# Changing a nanobody against an ArnR1-like protein

The target was an ArnR1-like winged helix-turn-helix domain-containing protein from unclassified Methanothrix.

Target sequence: MSLKRDKLDIICEILQRCVDGATKTSIVYKVNLNFRTVNPYLDLLMARGFLEMVPGSVKFYKTSPKGMKLLDELRSINADLKEIAESELVP

Starting nanobody, numbered sequentially: DVQLVESGGGVVQPGGSLRLSCVASGYTGFILYFGWYRQAPGKEREKVAHIGLLFPGEYADSAKGRFTISRDESKNTVYLQMNSLRPEDTAAYYCRAIRAKGGYDYWGQGTLVTVSS

Computed backbone of the complex, before any changes:
Amino acid sequence: MSLKRDKLDIICEILQRCVDGATKTSIVYKVNLNFRTVNPYLDLLMARGFLEMVPGSVKFYKTSPKGMKLLDELRSINADLKEIAESELVP
Amino acid sequence: DVQLVESGGGVVQPGGSLRLSCVASGYTGFILYFGWYRQAPGKEREKVAHIGLLFPGEYADSAKGRFTISRDESKNTVYLQMNSLRPEDTAAYYCRAIRAKGGYDYWGQGTLVTVSS
């Protein structure tokens, strides 16, 4: 597997896990990644308004309404077309 | 379903500037990727620049420092600001979009840019 080939899957999994809210540790565990790999995705998703960080004693991430719409659309990508879309998302 | 309409092409002198626009319509939701491509007579179509929903713009070497890609999510429009134009930039410029829903890609019909004195 290329280190970059599953970006759409990672994005979908993060958005799904955060639908009802999740800690970073829970996200890392459920996505089967590590903190270094997860952080760039969280930063990108938050910067674009797909994910929100809820204030509190622990960092708690929640998928925004905009993120829910993106999740639904990404899940519709046909498997044959996924490789093309993944290659254009760049690293 | 998705329609891409380019505009802003024309004739300009070397050193001049043009701004291309591509309006995407006929859909709801997100465009994962917009790209500008060009094809000069007798040459292969080549990527000029692209910009993603999540990732910043990237440029071909020939465009770096002179061209800027940007997108306006409220208007579903992507722009290519072309500065310091050269005769070798003469080409038909095409907009490409990859829709998040379904992952299908779409192409516009192109807009002509001519750089000559």
């Amino acid at each position: 597997m290329s280190l970059k080939r599953d970006k759409l899957d990672i994005i979908c999994e993060i958005l799904q896990r955060c639908v009802d809210g999740a800690t970073k540790t829970s996200i890392v565990y459920k996505v089967n990644l590590n903190f270094r790999t997860v952080n760039p995705y969280l930063d990108l998703l938050m910067a674009r308004g797909f994910l929100e960080m809820v204030p509190g004693s622990v960092k708690f991430y929640k998928t925004s309404p905009k993120g829910m719409k993106l999740l639904d659309e990404l899940r519709s990508i046909n498997a044959d077309l996924k490789e093309i879309a993944e290659s254009e998302l760049v690293p | 379903d998705v329609q891409l309409v380019e505009s802003g092409g024309g004739v300009v002198q070397p050193g001049g500037s043009l701004r291309l626009s591509c309006v995407a319509s006929g859909y709801t939701g997100f465009i994962l990727y917009f790209g500008w491509y060009r094809q000069a007579p007798g040459k292969e179509r080549e990527k000029v620049a692209h910009i993603g929903l999540l990732f910043p713009g990237e440029y071909a070497d020939s465009a770096k420092g002179r061209f800027t890609i940007s997108r306006d999510e409220s208007k579903n429009t992507v722009y290519l600001q072309m500065n310091s134009l050269r005769p070798e930039d003469t080409a038909a410029y095409y907009c490409r979009a990859i829709r998040a829903k379904g992952g299908y890609d779409y192409w516009g019909q192109g807009t002509l840019v001519t750089v000559s004195s």

All structures and binding effects described here were predicted by computation, not measured.

## 1. L53→M, I98→V and A100→M

The first design combined L53→M in CDR2 with I98→V and A100→M in CDR3, and predicted binding fell far below that of its parent, the starting nanobody. Originally, L53 lay against target F50 and L70 and made a backbone hydrogen bond to R48, while I98 rested on target A85 and E88. A100 only grazed the surface. The variant could not be placed reliably, leaving no single change to blame, and it was dropped.

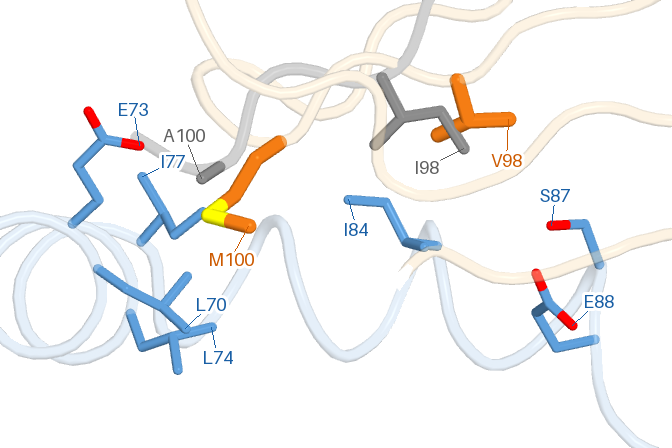
A100→M and I98→V near target E73, I77 and E88, with old side chains gray, new ones orange and target residues blue. Each close-up shows one of several predicted models, with close polar atoms joined by dashes; only those that persist from model to model count as bonds in the text.

## 2. L54→F

In the modelled complex, L54→F in CDR2 enhanced affinity. The leucine had touched target I11, L45, R48 and F50. Phenylalanine kept I11 and F50 but traded the others for L44 and L70, while binder F55 let go of L44. The larger ring probably filled this hydrophobic pocket better. This design became the parent.

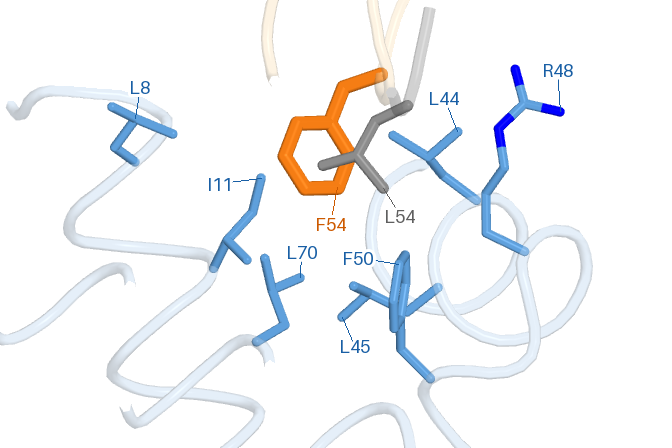
L54→F among target I11, L44, F50 and L70.

## 3. K101→R

With K101→R in CDR3, predicted affinity was essentially unaltered. Arginine preserved the lysine's packing against target E73 and added a salt bridge to D72. Such charge pairs often yield little, because both partners give up contact with water. The parent was retained.

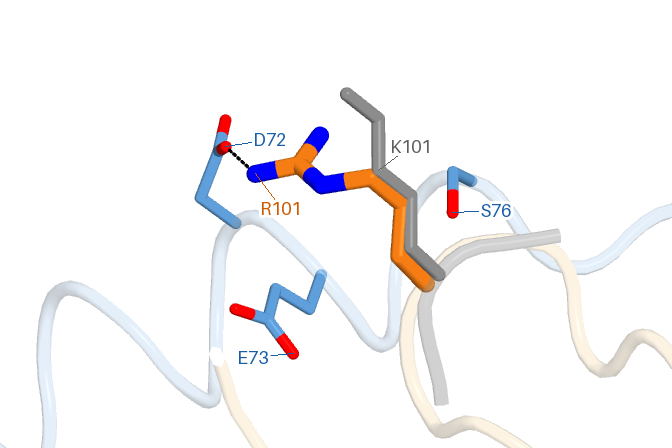
K101→R beside target D72 and E73.

## 4. G29→N

G29→N in CDR1 seemed to hurt binding in the prediction. Where glycine had just brushed target E73, asparagine hydrogen-bonded to it and packed against K69. However, binder F30 lost its backbone hydrogen bond to E73, and binder L32 lost target L89. The added side chain may have disturbed the loop's seating, and it was not kept.

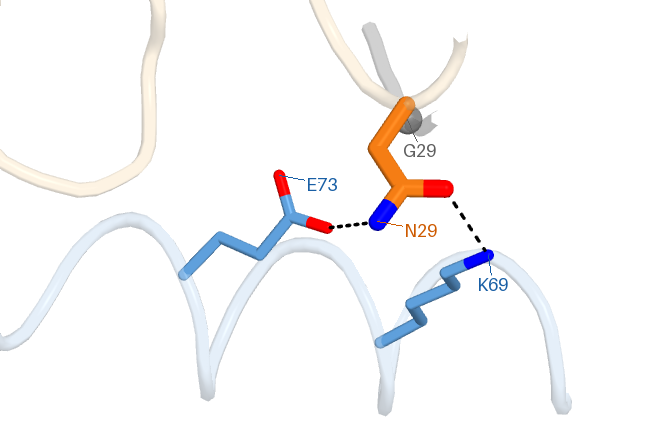
G29→N beside target K69 and E73.

## 5. G103→S

G103→S in CDR3 was expected to weaken binding. Glycine had sat lightly against target I77 and L81, whereas serine found no lasting partner. Binder A100 gained packing on target E73 and I77, but binder G102 lost its backbone hydrogen bond to target S76. The loop may need glycine's conformational freedom here, and G103 stayed.

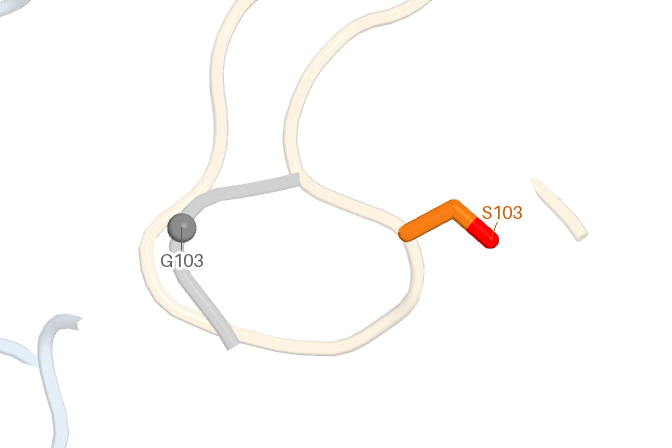
G103→S, with the old binder laid onto the new pose and no target residue close enough to draw.

## 6. A100→Y, G102→R and G103→Y

With A100→Y, G102→R and G103→Y together in CDR3, the design was predicted to bind far worse. Large side chains replaced small residues lying close to target S76 and I77, including the glycine whose backbone bonded to S76. Crowding was a plausible cause, though no dependable pose emerged to show it. None of the changes was kept.

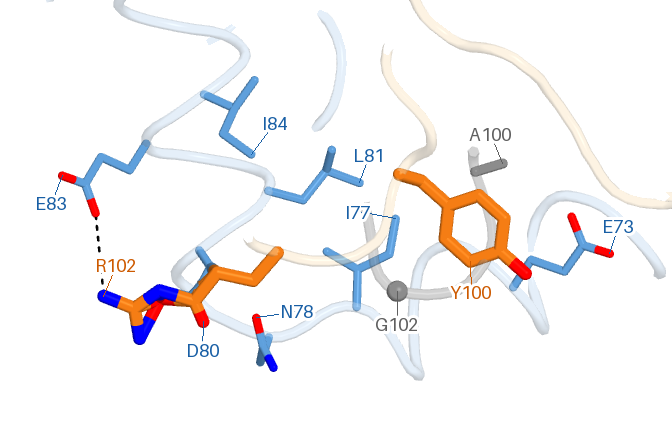
A100→Y and G102→R near target E73, I77 and L81.

## 7. Y33→F, H50→R and K101→R

Combining Y33→F in CDR1, H50→R in CDR2 and K101→R in CDR3 gave a predicted gain over the parent. The pose shifted, and binder residue 33, now without its hydroxyl, moved from target E88 and L89 to the nonpolar I84 and A85. H50 had lacked a stable partner, but the longer arginine hydrogen-bonded to the backbone of target E88 and lay against L89. R101 again paired with target D72.

Elsewhere, binder F54 gained a backbone hydrogen bond to target K7 and packing on L45. Binder F55 reached K7 too, although it and L32 lost target L89. K101→R had been neutral alone, which suggested that the other changes mattered more, but neither was tested separately. All three passed into the new parent.

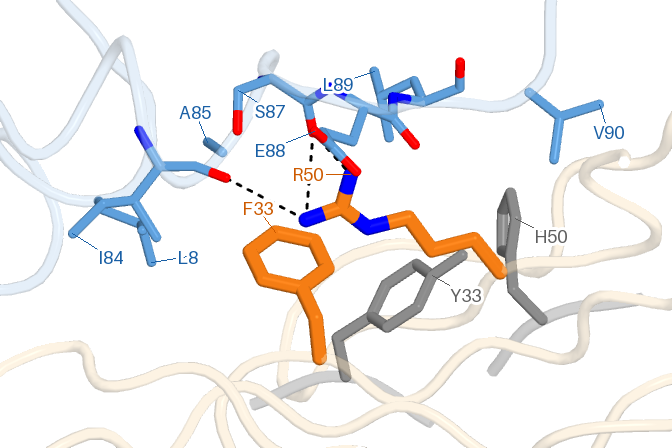
Y33→F and H50→R near target I84, A85, E88 and L89.

## 8. G29→Y

G29→Y sharply reduced affinity in the modelled complex. Tyrosine packed against target E73, which glycine had only skimmed, and binder R50 gained a salt bridge to target E88. Yet binder F54 lost its backbone bond to target K7. As with asparagine, a side chain here appeared to gain local contact while unsettling the fit elsewhere. Glycine was retained.

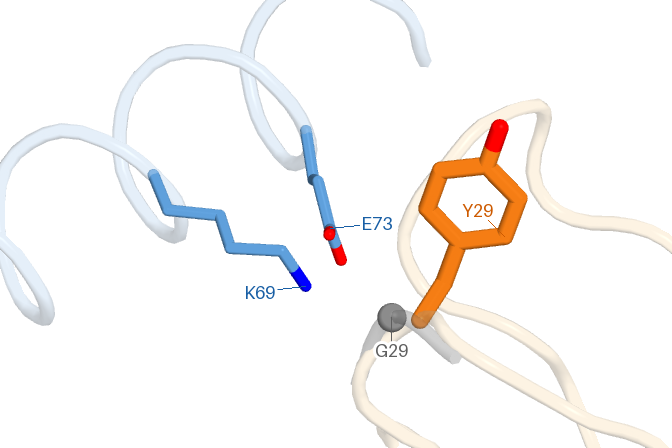
G29→Y beside target K69 and E73.

## 9. A100→Q

Predicted affinity was severely compromised by A100→Q. Alanine had made only glancing contact with target E73, S76 and I77, and the glutamine variant had no trustworthy pose. Light contact need not mean spare room: every design that enlarged this residue had fared badly, consistent with a tight space. The parent stood.

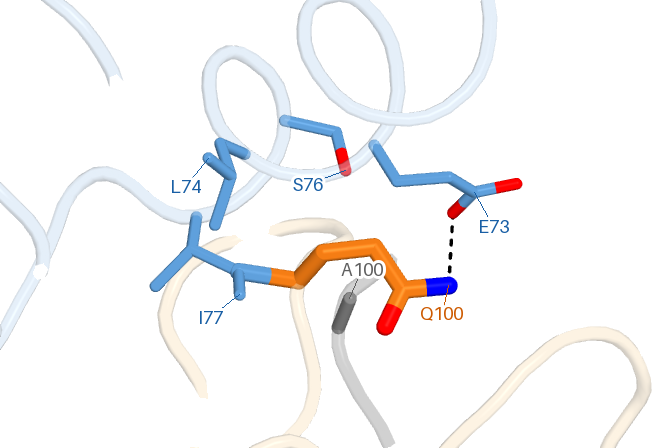
A100→Q near target E73, S76 and I77.

## 10. R50→Y, R96→D and R101→N

Making R50→Y in CDR2 alongside R96→D and R101→N in CDR3 seemed very damaging to modelled binding. In the parent, R50 bonded to the backbone of target E88, R96 formed a salt bridge with its side chain, and R101 paired with target D72. Removing these positive charges and putting an acid near E88 probably spoiled the electrostatic match. No reliable complex was obtained, and the arginines stayed.

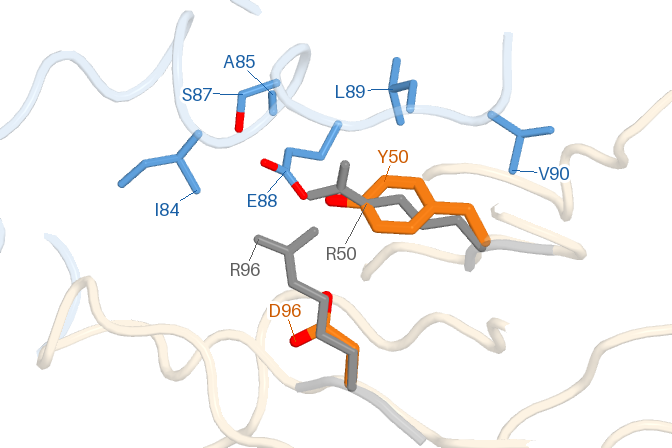
R50→Y and R96→D near target E88 and L89, with the variant laid onto the parent's pose.

## 11. F54→L

The reversion F54→L was expected to weaken binding greatly. Leucine still touched target I11, L44 and F50, but lost the ring's contacts with L8, L45 and L70, as well as the backbone bond to K7. This supported the inference from design 2 that leucine underfilled the pocket. F54 was kept.

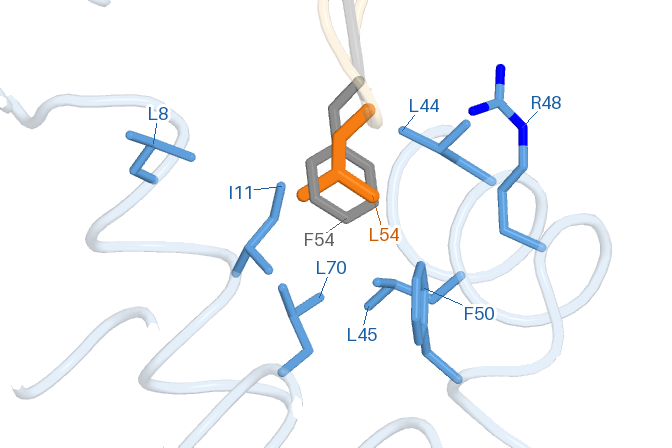
F54→L among target L8, I11, L44, L45, F50 and L70.

## 12. L53→Y

The L53→Y variant was predicted to bind the target much worse. Leucine had fitted against target F50 and L70 while its backbone bonded to R48. Tyrosine's rigid, hydroxyl-tipped ring may not have suited that space, although the pose was too uncertain to tell. The parent was unchanged.

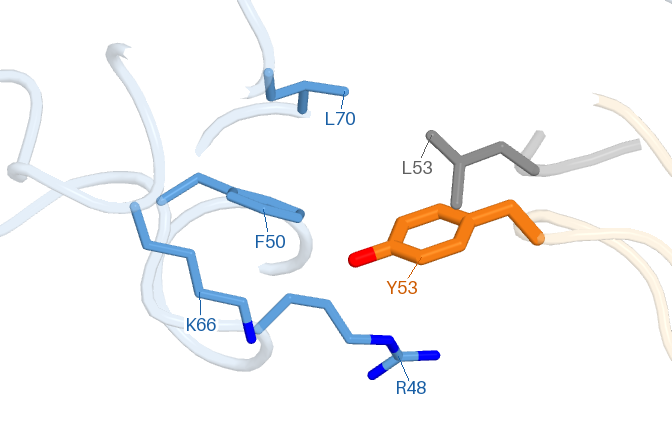
L53→Y near target R48, F50 and L70.

## 13. F54→Y

For F54→Y, the prediction was a large loss relative to the parent, with no convincing pose. The change added only a hydroxyl, but phenylalanine had sat among target L8, I11, L44, L45, F50 and L70. Burying a polar group among such nonpolar side chains was probably costly, and the change was discarded.

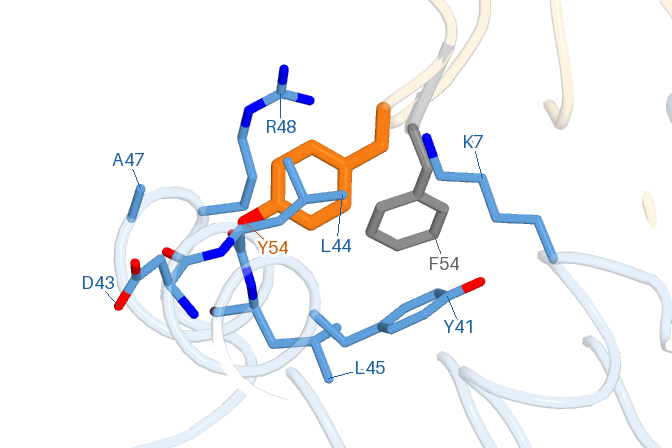
F54→Y near target K7, L44 and L45, with the variant laid onto the parent's pose.

## 14. R96→P

R96→P, at the base of CDR3, strongly reduced modelled affinity, and the binder could not be positioned with confidence. Proline cannot form arginine's salt bridge to target E88, and it also constrains the backbone. Either effect could have been responsible. R96 remained.

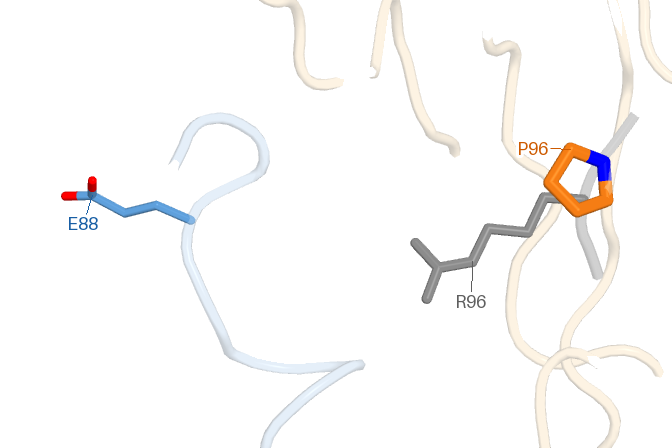
R96→P beside target E88.

## 15. T28→I

With T28→I in CDR1, predicted affinity was heavily compromised. Both residues scarcely reached target K69, so local contacts did not explain the result. Farther away, binder Y104 gained target L81, but binder F33 lost A85, F55 lost L8, and F54 lost its backbone bond to K7. Threonine was retained.

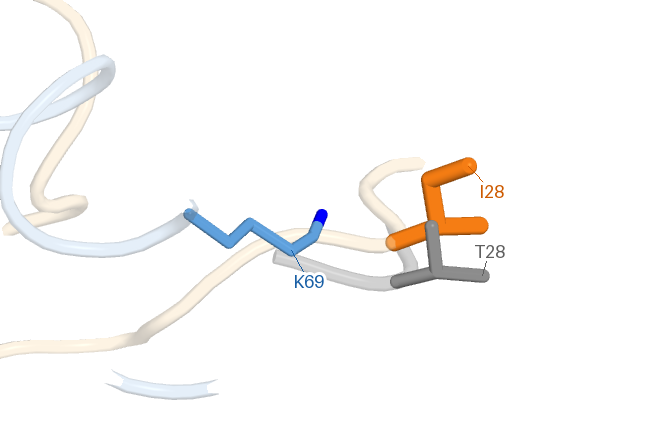
T28→I beside target K69.

## 16. F30→L

F30→L in CDR1 appeared to hurt predicted binding badly, and it gave no credible pose. The ring had spanned target F50, K66, K69 and L70, with the backbone bonded to E73. Leucine, though also hydrophobic, was probably too small to cover that patch. F30 stayed.

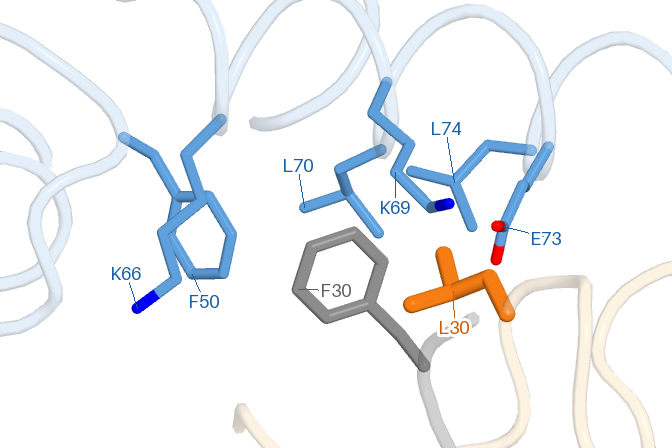
F30→L near target F50, K66, K69 and L70, with the variant laid onto the parent's pose.

## 17. Y27→F, L32→R and F54→Q

Y27→F and L32→R in CDR1, together with F54→Q, were expected to weaken binding severely. Y27 had no consistent target contact, but L32 rested on target L74 and F54 occupied the hydrophobic pocket. Charged or polar groups likely suited neither site, though their effects could not be separated. The pose was unresolved and the design was set aside.

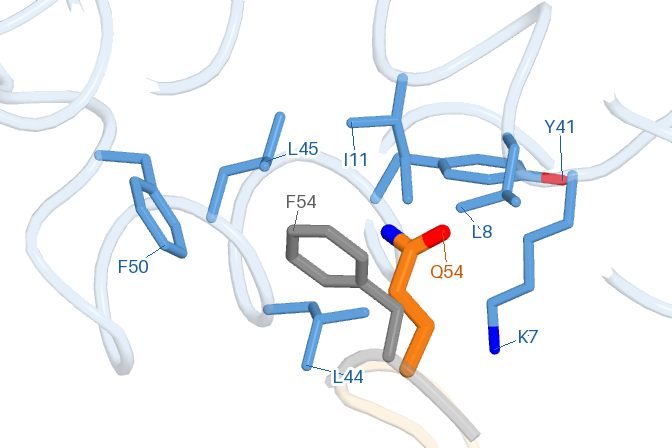
F54→Q near target L8, I11, L44 and F50, with the variant laid onto the parent's pose.

## 18. F55→Y

The F55→Y variant, changed in CDR2, was predicted to bind the target better. The ring stayed against target K7 and left L8, while the residue gained a hydrogen bond to target D6. Binder Y37, in the framework, also gained one to target E88. Unlike at position 54, the added hydroxyl apparently found a polar partner at the pocket's rim. This design became the parent.

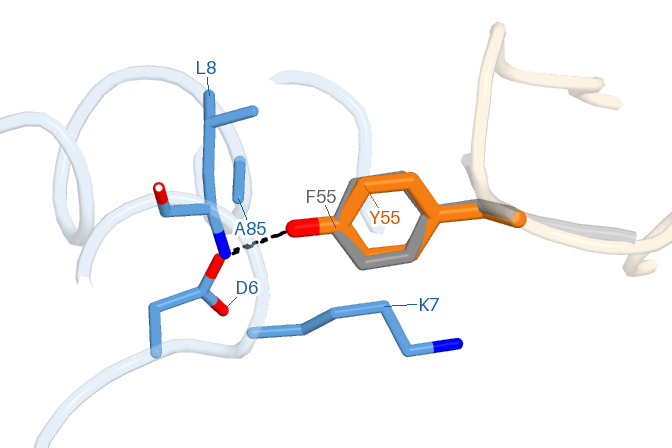
F55→Y beside target D6, K7 and L8.

## 19. L53→D, R101→H and G103→A

Together, L53→D, R101→H and G103→A brought a large predicted loss and no dependable pose. Aspartate put a charge where leucine had met target F50 and L70. Histidine, shorter and mostly uncharged, was a poor substitute in the salt bridge to target D72, and alanine removed a glycine near target I77 and I84. Any of these could have contributed, and none was kept.

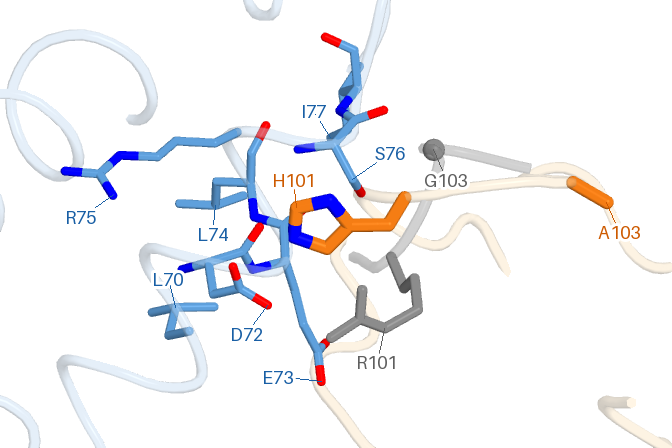
R101→H and G103→A near target D72, E73 and I77, with the variant laid onto the parent's pose.

## What the target wants from a binder

Design 18 was the best overall, carrying Y33→F, H50→R, L54→F, F55→Y and K101→R. It had a confidently modelled interface and was predicted to bind far better than the starting nanobody.

Final sequence: DVQLVESGGGVVQPGGSLRLSCVASGYTGFILFFGWYRQAPGKEREKVARIGLFYPGEYADSAKGRFTISRDESKNTVYLQMNSLRPEDTAAYYCRAIRARGGYDYWGQGTLVTVSS

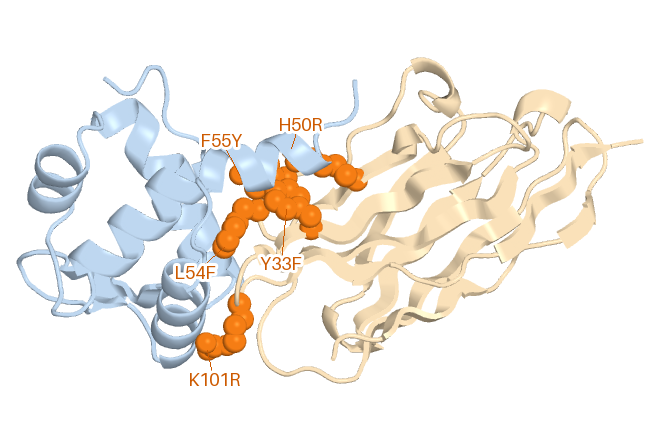
The final complex, with the target pale blue, the binder pale orange and side chains that differ from the start as orange spheres.

The predictions favor a hydrophobic center: binder F54 in the pocket of target L8, I11, L44, L45, F50 and L70, with binder L53 and F30 also covering F50 and L70. At the rim, they favor binder Y55 reaching target D6. Near target I84 to L89, they favor binder F33 and R50, supported only in combination, with R96 pairing with target E88. Binder position 101, facing target D72 and E73, accepts lysine or arginine.

The predictions also favor keeping binder T28 and the small G29, A100, G102 and G103, though G102 was never changed alone. They argue against shrinking the rings at binder positions 30 and 54, putting polar groups at 53 or 54, removing the positive charge near target E88, and adding local contacts at the expense of backbone hydrogen bonds to target K7, E73 and S76.